The target is a DUF6527 family protein from Sphingomonas.

Target sequence: MPEGVVTMGYLLVVNARASVPAVLVENLDDAPAGAFEFYTMGRGERTIGGIILKCPCGCGTATAMPFRRASDEDAWPVWSWDGNEQTPTATPSLLIYQLNEAGQIVGEHWHGFLTAGEWRSC

Starting nanobody, numbered sequentially along the chain: QVQLVESGGGLVQSGDSLRLSCTASGRDITFPYMGWYRQAPGKRRELVADIYGESNTDYADSVKGRFTISRDNTKDTVYLQMNSLKPEDTAVYYCNAANYELRAFYWGKGTQVTVSS

Computed backbone of the complex, before any changes:
């Protein structure tokens, strides 16, 4: 299965749990690891564009999993979502890389799956 | 660390204008995609406007004709000119920036815009 990849800047590595609840929240401020909220985009204003999430590793950094592209020229990876808002499943995996100051990948930060409302590291 | 820093929010009256700006800093990274989203209490974060490259723009229907997104091609800075503001535009406005080749995707901390009637 090809992984969906996002990157984060230079971060301290935190010990990751094997499974972390994916908890839908209204606002990510001070939310726990694995918490997420939806964002909308596109025509109709109510089309879900993806999720914003707190990294499941517990580092406190937020990233995103787009379910659709912002434009045809945006080559950002997209995930297939099962449509379940409370206990979402998305494919493929989420792979978060760590970047150095020059924008180069220097290591894996977290890798896992969003399955039935859980972040499962792999 | 890449940080997106939004500025230009504030309290204004209906019909006023504001200009938001957002600058990416902390790394020597460029962002072909930049955009503005907003979130009112109890609502989902929604796209307001985005720009890919210099001039490939898109807007939410609710802001077309009133808001204009633009960017400085040398600074990784995006602007949102908001004219004819309405109370329903009240929200926290978030900057978003992405670079597919680096697989980089970032959100700012947001700036509050409040429009009183």

All structures and binding effects here are predictions from computer-built models, not measurements.

The binder's Phe105, in CDR3, rests against the target's Ala64, Pro66 and Trp76. How does Phe105→Leu affect the predicted favourability of binding?

It goes down, so the starting design remains the current lead. The mutant has no reliable modelled position on the target. Leucine's branched shape may fit this patch poorly, though that does not mean a ring is required.

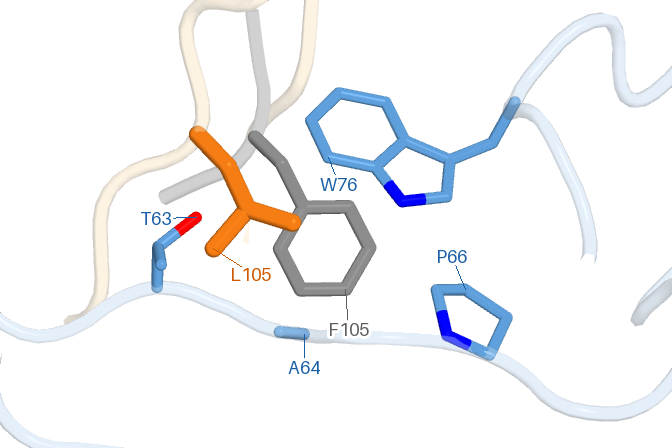
Phe105→Leu near the target's Thr63, Ala64, Pro66 and Trp76, with the old side chain gray, the new one orange and target residues blue. These views use one predicted model apiece and draw its polar contacts as dashes; the text goes by what most predictions agree on, which may be fewer bonds.

Tyr100, also in the binder's CDR3, lies against the target's Ala75, Trp76 and Pro77. Does Tyr100→Trp confer improved recognition in the model?

No, predicted recognition is about the same, and the mutation is not kept. Tryptophan holds on to the target's Trp76 and Pro77 but loses Ala75. The larger ring seems to be tolerated without adding anything useful.

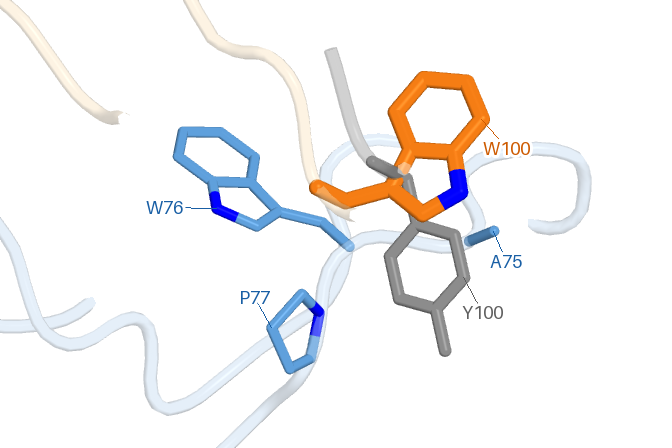
Tyr100→Trp beside the target's Ala75, Trp76 and Pro77.

The binder's CDR3 residue Leu102 only grazes the target's Leu99 and Gly103. Is the Leu102→Met mutant predicted to be better, worse or the same as the current lead?

About the same, so the lead stands. Methionine brushes the target's Thr7 instead. Elsewhere, the binder's Arg27 gains a hydrogen bond to the backbone of target Glu101 and contact with Ala102, while binder Tyr100 reaches target Asp74. A flexible hydrophobic chain appears to be an even trade for leucine.

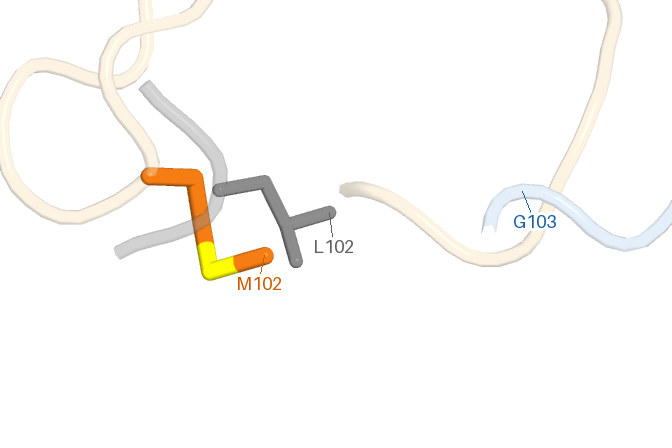
Leu102→Met with the target's Gly103.

In CDR1, the binder's Arg27 hydrogen-bonds to the backbone of target Asn100 and leans on Glu101, while its Arg103 in CDR3 has no steady partner. I'm deciding whether to order Arg27→Asp with Arg103→Met. Is it expected to bind better or worse?

Neither, it comes out about level, and the lead is unchanged. Asp27 retains only faint contact. Met103 meets the target's Val5, Val6 and Pro77 and hydrogen-bonds through its backbone to Thr7. A loss at one position may offset a gain at the other.

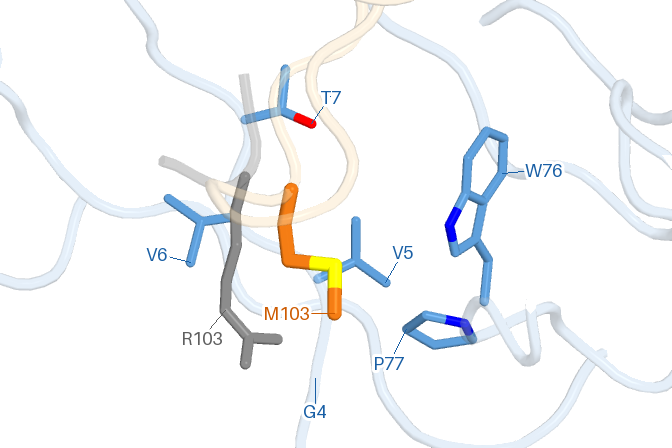
Arg103→Met among the target's Gly4, Val5, Val6, Thr7, Trp76 and Pro77.

Return to the binder's Leu102, at the fringe of the target's Leu99 and Gly103. With Leu102→Val, does the modelled binder become less sticky?

Yes, it is predicted to be less sticky, and leucine stays. No dependable docking arrangement emerges. Valine is shorter and branches next to the backbone, which may disturb the loop in a way methionine does not.

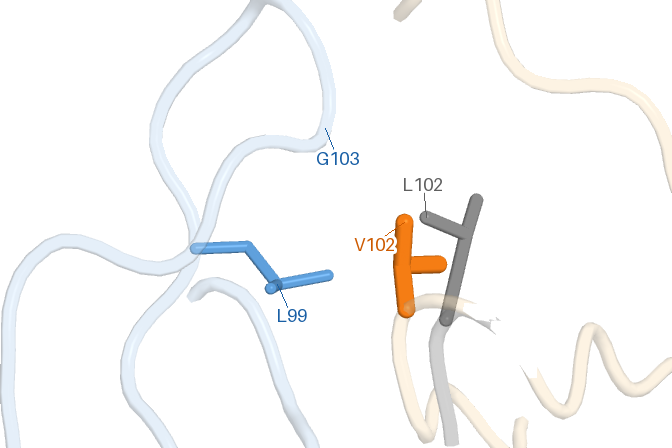
Leu102→Val near the target's Leu99 and Gly103.

The binder's Asp28, in CDR1, makes slight contact with the target's Glu101, and its Arg103 has no regular contact. My supervisor asked me to check: does Asp28→Thr with Arg103→Gln make a better predicted binder?

Yes, and this mutant becomes the current lead. Thr28 forms a backbone-to-backbone hydrogen bond with the target's Glu101, and Gln103 settles against its Tyr97. Removing an acid beside a glutamate may ease repulsion, and neutral glutamine may suit an aromatic neighbourhood, but neither mutation is tested alone.

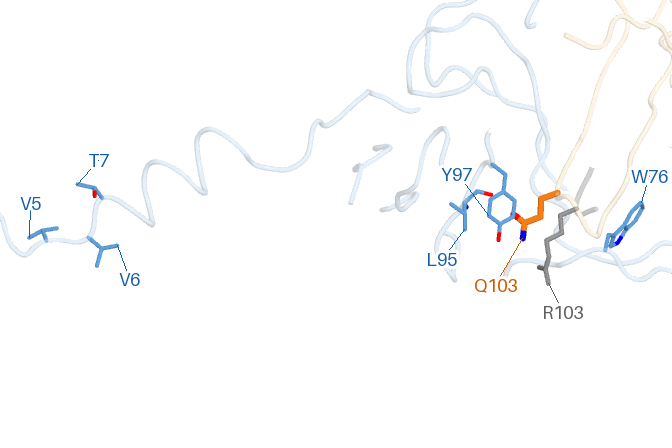
Arg103→Gln with the target's Val5, Val6, Thr7, Trp76, Leu95 and Tyr97.

In this lead, the binder's Ile29 in CDR1 contacts target Gly103, and its Leu102 contacts target Ile105. What do Ile29→Phe and Leu102→Phe together do to the computed favourability of binding?

It falls, and both are discarded. Phe29 reaches the target's Leu99 as well as Gly103, and Phe102 still meets Ile105. The binder's Phe105 gains a backbone hydrogen bond to target Thr63, while its Arg27 loses target Glu101. The contacts do not clearly explain the drop, though the rings may crowd this patch.

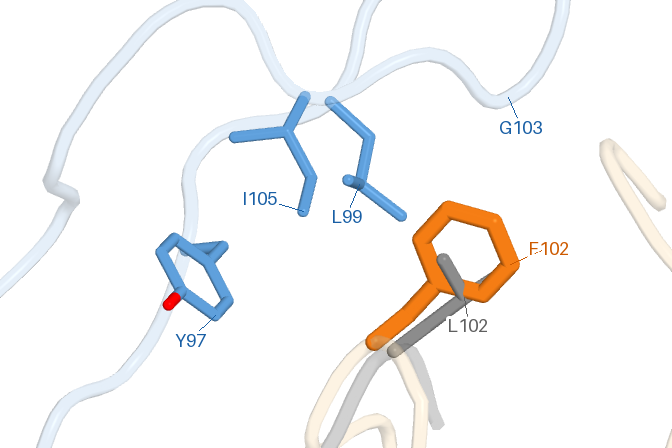
Leu102→Phe beside the target's Tyr97, Leu99, Gly103 and Ile105.

The binder's Tyr33, in CDR1, now sits against the target's Trp76. Does Tyr33→Arg improve predicted recognition?

Yes, it improves, making this the current lead. Arginine keeps the contact with the target's Trp76 and adds a salt bridge to Asp74. A long, positively charged side chain probably suits a spot where an aromatic ring and an acid lie close together.

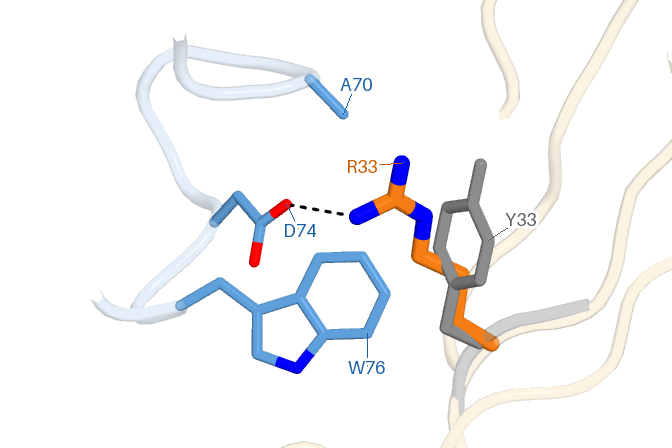
Tyr33→Arg with the target's Ala70, Asp74 and Trp76.

Here the binder's Arg27 skims the target's Leu99, Asn100 and Glu101, and its Phe105 covers the target's Thr63, Ala64, Pro66 and Trp76. Is Arg27→Pro with Phe105→Leu computed to be better, worse or the same?

Worse, so the lead holds. Pro27 rests on the target's Glu101, Leu105 keeps only Ala64, and the binder's Leu102 loses target Leu99. Leucine at 105 was unfavourable alone and is a likely contributor, although proline may also constrain CDR1.

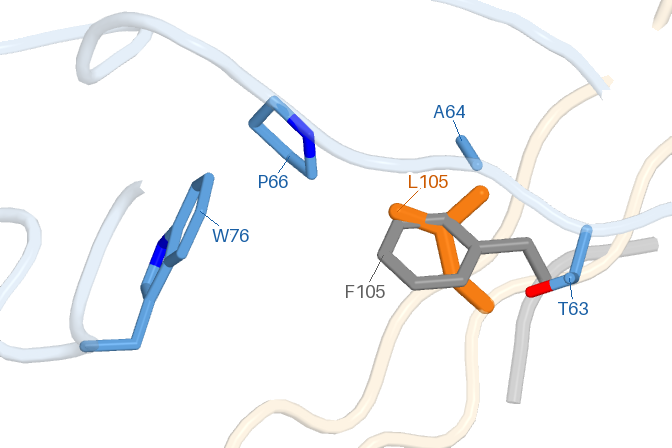
Phe105→Leu in the later lead, near the target's Thr63, Ala64, Pro66 and Trp76.

In CDR2, the binder's Asn56 hydrogen-bonds to target Glu73, while its Leu102 nestles against target Leu99 and Ile105. Suppose I order Asn56→Trp with Leu102→Glu. Should I expect better or worse binding?

Much worse by prediction, and neither mutation is kept. The model finds no convincing placement for this mutant. Glutamate would bring a charge to a hydrophobic patch, and tryptophan would replace a small polar partner with a bulky ring. Either could be responsible.

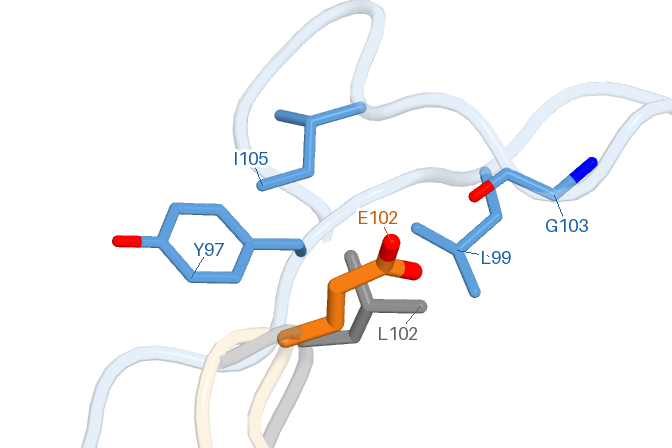
Leu102→Glu laid onto the earlier design's pose, with the target's Tyr97, Leu99, Gly103 and Ile105.

The binder's Asp58, in CDR2, forms a salt bridge with target Arg43, and its Gln103 lightly contacts the target's Thr63, Pro77, Leu94 and Leu95. Do Asp58→Lys and Gln103→Asp make the modelled binder less sticky?

Yes, far less sticky in the prediction, so the lead is retained. Again the complex cannot be modelled with confidence. Lys58 would face a like charge, and Asp103 would put an acid in largely nonpolar surroundings. Both are plausible causes.

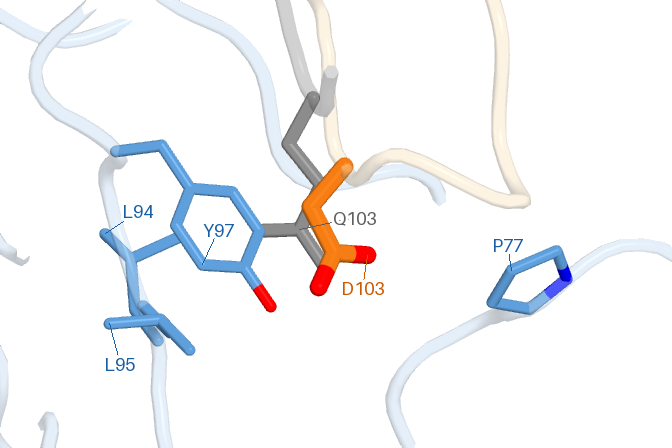
Gln103→Asp near the target's Pro77, Leu94, Leu95 and Tyr97.

The binder's Arg33 pairs with target Asp74 and lies against Trp76, while its Tyr52 in CDR2 just reaches target Glu73. Could you check whether Arg33→Tyr with Tyr52→Ile is a better predicted binder than the current lead?

No, it is a poorer one and is set aside. Tyr33 keeps the target's Trp76 but cannot form the salt bridge, and Ile52 only brushes its Ser71 and Asp74. Since arginine alone improved on tyrosine, the reversal probably explains the loss, leaving isoleucine's effect open.

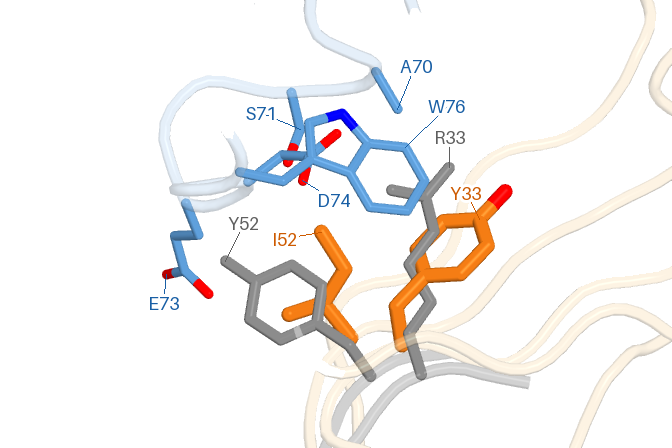
Arg33→Tyr and Tyr52→Ile with the target's Ala70, Ser71, Glu73, Asp74 and Trp76.

The binder's Leu102 contacts target Leu99 and Ile105, and its Phe105 spans target Thr63, Ala64, Pro66 and Trp76. How does predicted binding respond to Leu102→Tyr with Phe105→Tyr?

It becomes less favourable, and the lead stays. Tyr102 gives up both hydrophobic partners for a glancing contact with the target's Gly103, and Tyr105 retains only its Ala64 and Pro66. The added bulk and hydroxyl groups may keep CDR3 from seating well.

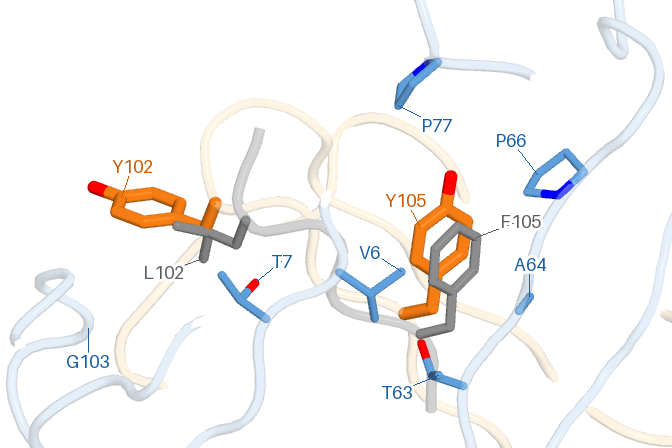
Phe105→Tyr and Leu102→Tyr with the target's Val6, Thr7, Thr63, Ala64, Pro66, Pro77 and Gly103.

The binder's Ile29 touches target Gly103, whereas its Asn99 in CDR3 has no lasting target contact. Does Ile29→Tyr with Asn99→Asp confer improved recognition in the model?

No, predicted recognition worsens, and the pair is dropped. The binder shifts position: Tyr29 has no steady partner, Asp99 grazes target Trp76, and the binder's Phe105 loses target Thr63. Both mutants with a ring at 29 fare worse, but each carries another mutation, so the cause is uncertain.

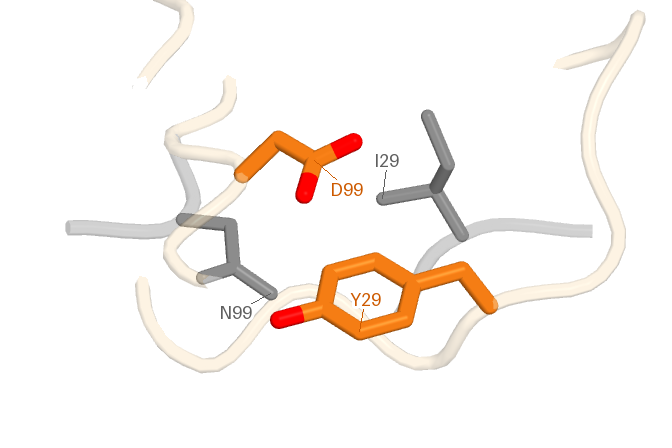
Ile29→Tyr and Asn99→Asp, with the old binder laid onto the new pose and no target residue close enough to draw.

The binder's Asp58 lies against the target's Arg43 and pairs with its charge. Is Asp58→Gly predicted to be better, worse or the same?

Worse, so aspartate stays. Glycine keeps only a trace of contact with the target's Arg43. The binder's Arg33 also loses target Asp74 and Trp76, and its Asp61 loses a hydrogen bond to the backbone of target Gly44. This suggests that the salt bridge steadies neighbouring contacts too.

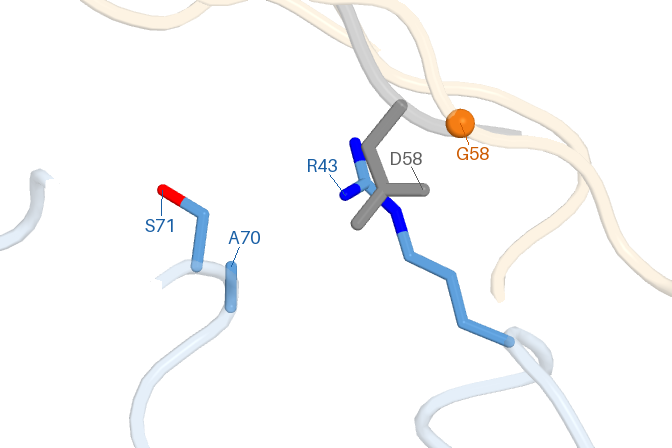
Asp58→Gly near the target's Arg43, Ala70 and Ser71.

The binder's Tyr52 has only marginal contact with target Glu73, while its Phe105 sits on target Thr63, Ala64, Pro66 and Trp76. I'm considering ordering Tyr52→Ile with Phe105→Ser. Is it expected to bind better or worse?

Better in the prediction, and it becomes the current lead. Ile52 rests against the target's Asp74, while Ser105 only skims its Ala62, Thr63, Ala64 and Trp76. The binder's Gln103 gains a hydrogen bond to the backbone of target Leu95. A small residue at 105 may let CDR3 settle differently, a freedom leucine and tyrosine would not offer, but the credit belongs to the pair.

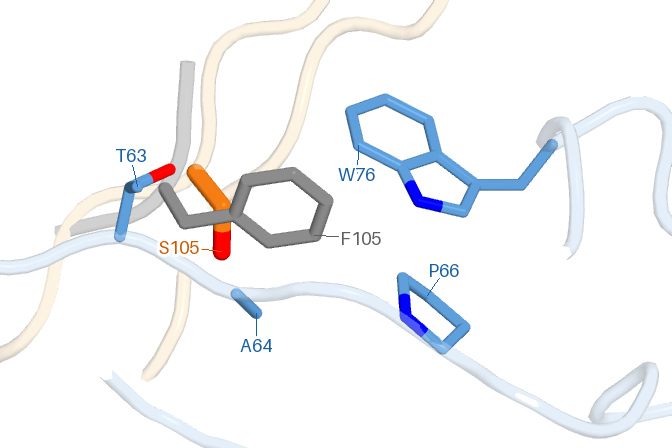
Phe105→Ser with the target's Thr63, Ala64, Pro66 and Trp76.

In this new lead, the binder's Asp58 still bridges to target Arg43. Does Asp58→Gly make this version less sticky in the model?

Yes, predicted stickiness falls sharply, and the mutation is rejected. Gly58 has no steady contact. The binder's Gln103 loses its bond to target Leu95, and its Arg27 trades target Glu101 for a hydrogen bond to the Leu99 backbone. Framework Arg44 gains target Ile48, apparently too little to compensate. The charge pair seems important in both leads.

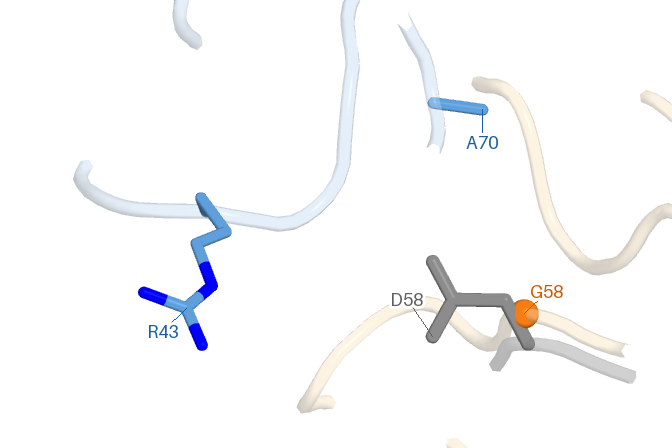
Asp58→Gly in the later lead, near the target's Arg43 and Ala70.

In CDR3, the binder's Ala98 contacts target Trp76, and its Tyr100 contacts target Ala75 and Trp76. My supervisor would like to know: is Ala98→Glu with Tyr100→Phe a better predicted binder?

No, it is poorer, and the lead stands. Both new residues still meet the target's Trp76, Phe100 swaps Ala75 for Pro77, and the binder's Ser105 gains target Thr63. The contacts give no clear explanation, though placing an acid against tryptophan may be costly.

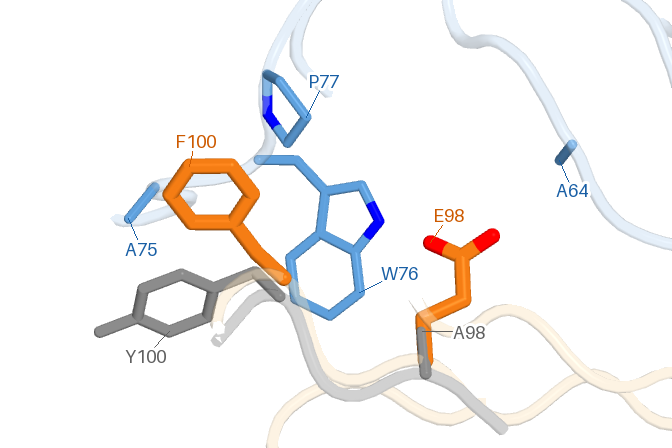
Tyr100→Phe and Ala98→Glu with the target's Ala64, Ala75, Trp76 and Pro77.

The best design overall carries Asp28→Thr, Tyr33→Arg, Tyr52→Ile, Arg103→Gln and Phe105→Ser. It is predicted to bind far better than the starting nanobody, with a confidently modelled interface.

Final sequence: QVQLVESGGGLVQSGDSLRLSCTASGRTITFPRMGWYRQAPGKRRELVADIIGESNTDYADSVKGRFTISRDNTKDTVYLQMNSLKPEDTAVYYCNAANYELQASYWGKGTQVTVSS

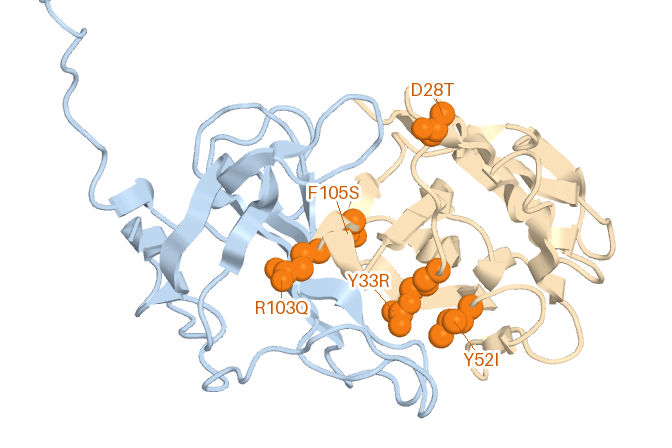
The final complex, with the target pale blue, the binder pale orange and side chains that differ from the start as orange spheres.

Much of that interface comes from framework residues that were never mutated. The binder's Arg44 and Arg45 form salt bridges with the target's Glu85 and Glu37, respectively, and its Gln39 hydrogen-bonds to target Glu26 and Glu37. Binder Arg45 and Leu47 pair backbones with target Thr40, while binder Tyr37 and Trp107 rest on target Tyr39 and Ile52, respectively.

In the binder's loops, the predictions most clearly favor an acid at 58, facing target Arg43. They favor leucine at 102 against target Leu99 and Ile105, with methionine tolerated, and neutral glutamine at 103 beside target Leu95 and Tyr97. Ala98 and a tyrosine or tryptophan at 100 suit target Trp76, while Arg27 and Ile29 hold the target loop from Asn100 to Gly103. Arginine is favored over tyrosine at 33, although its salt bridge is not a steady feature of the final model. Thr28 and Gln103 are supported only as a pair, as are Ile52 and Ser105.

The predictions argue against glycine at 58, valine at 102 and leucine at 105. Less certainly, since these come from double mutants, they disfavor lysine at 58, rings at 29 or 102, and acids at 98, 102 or 103.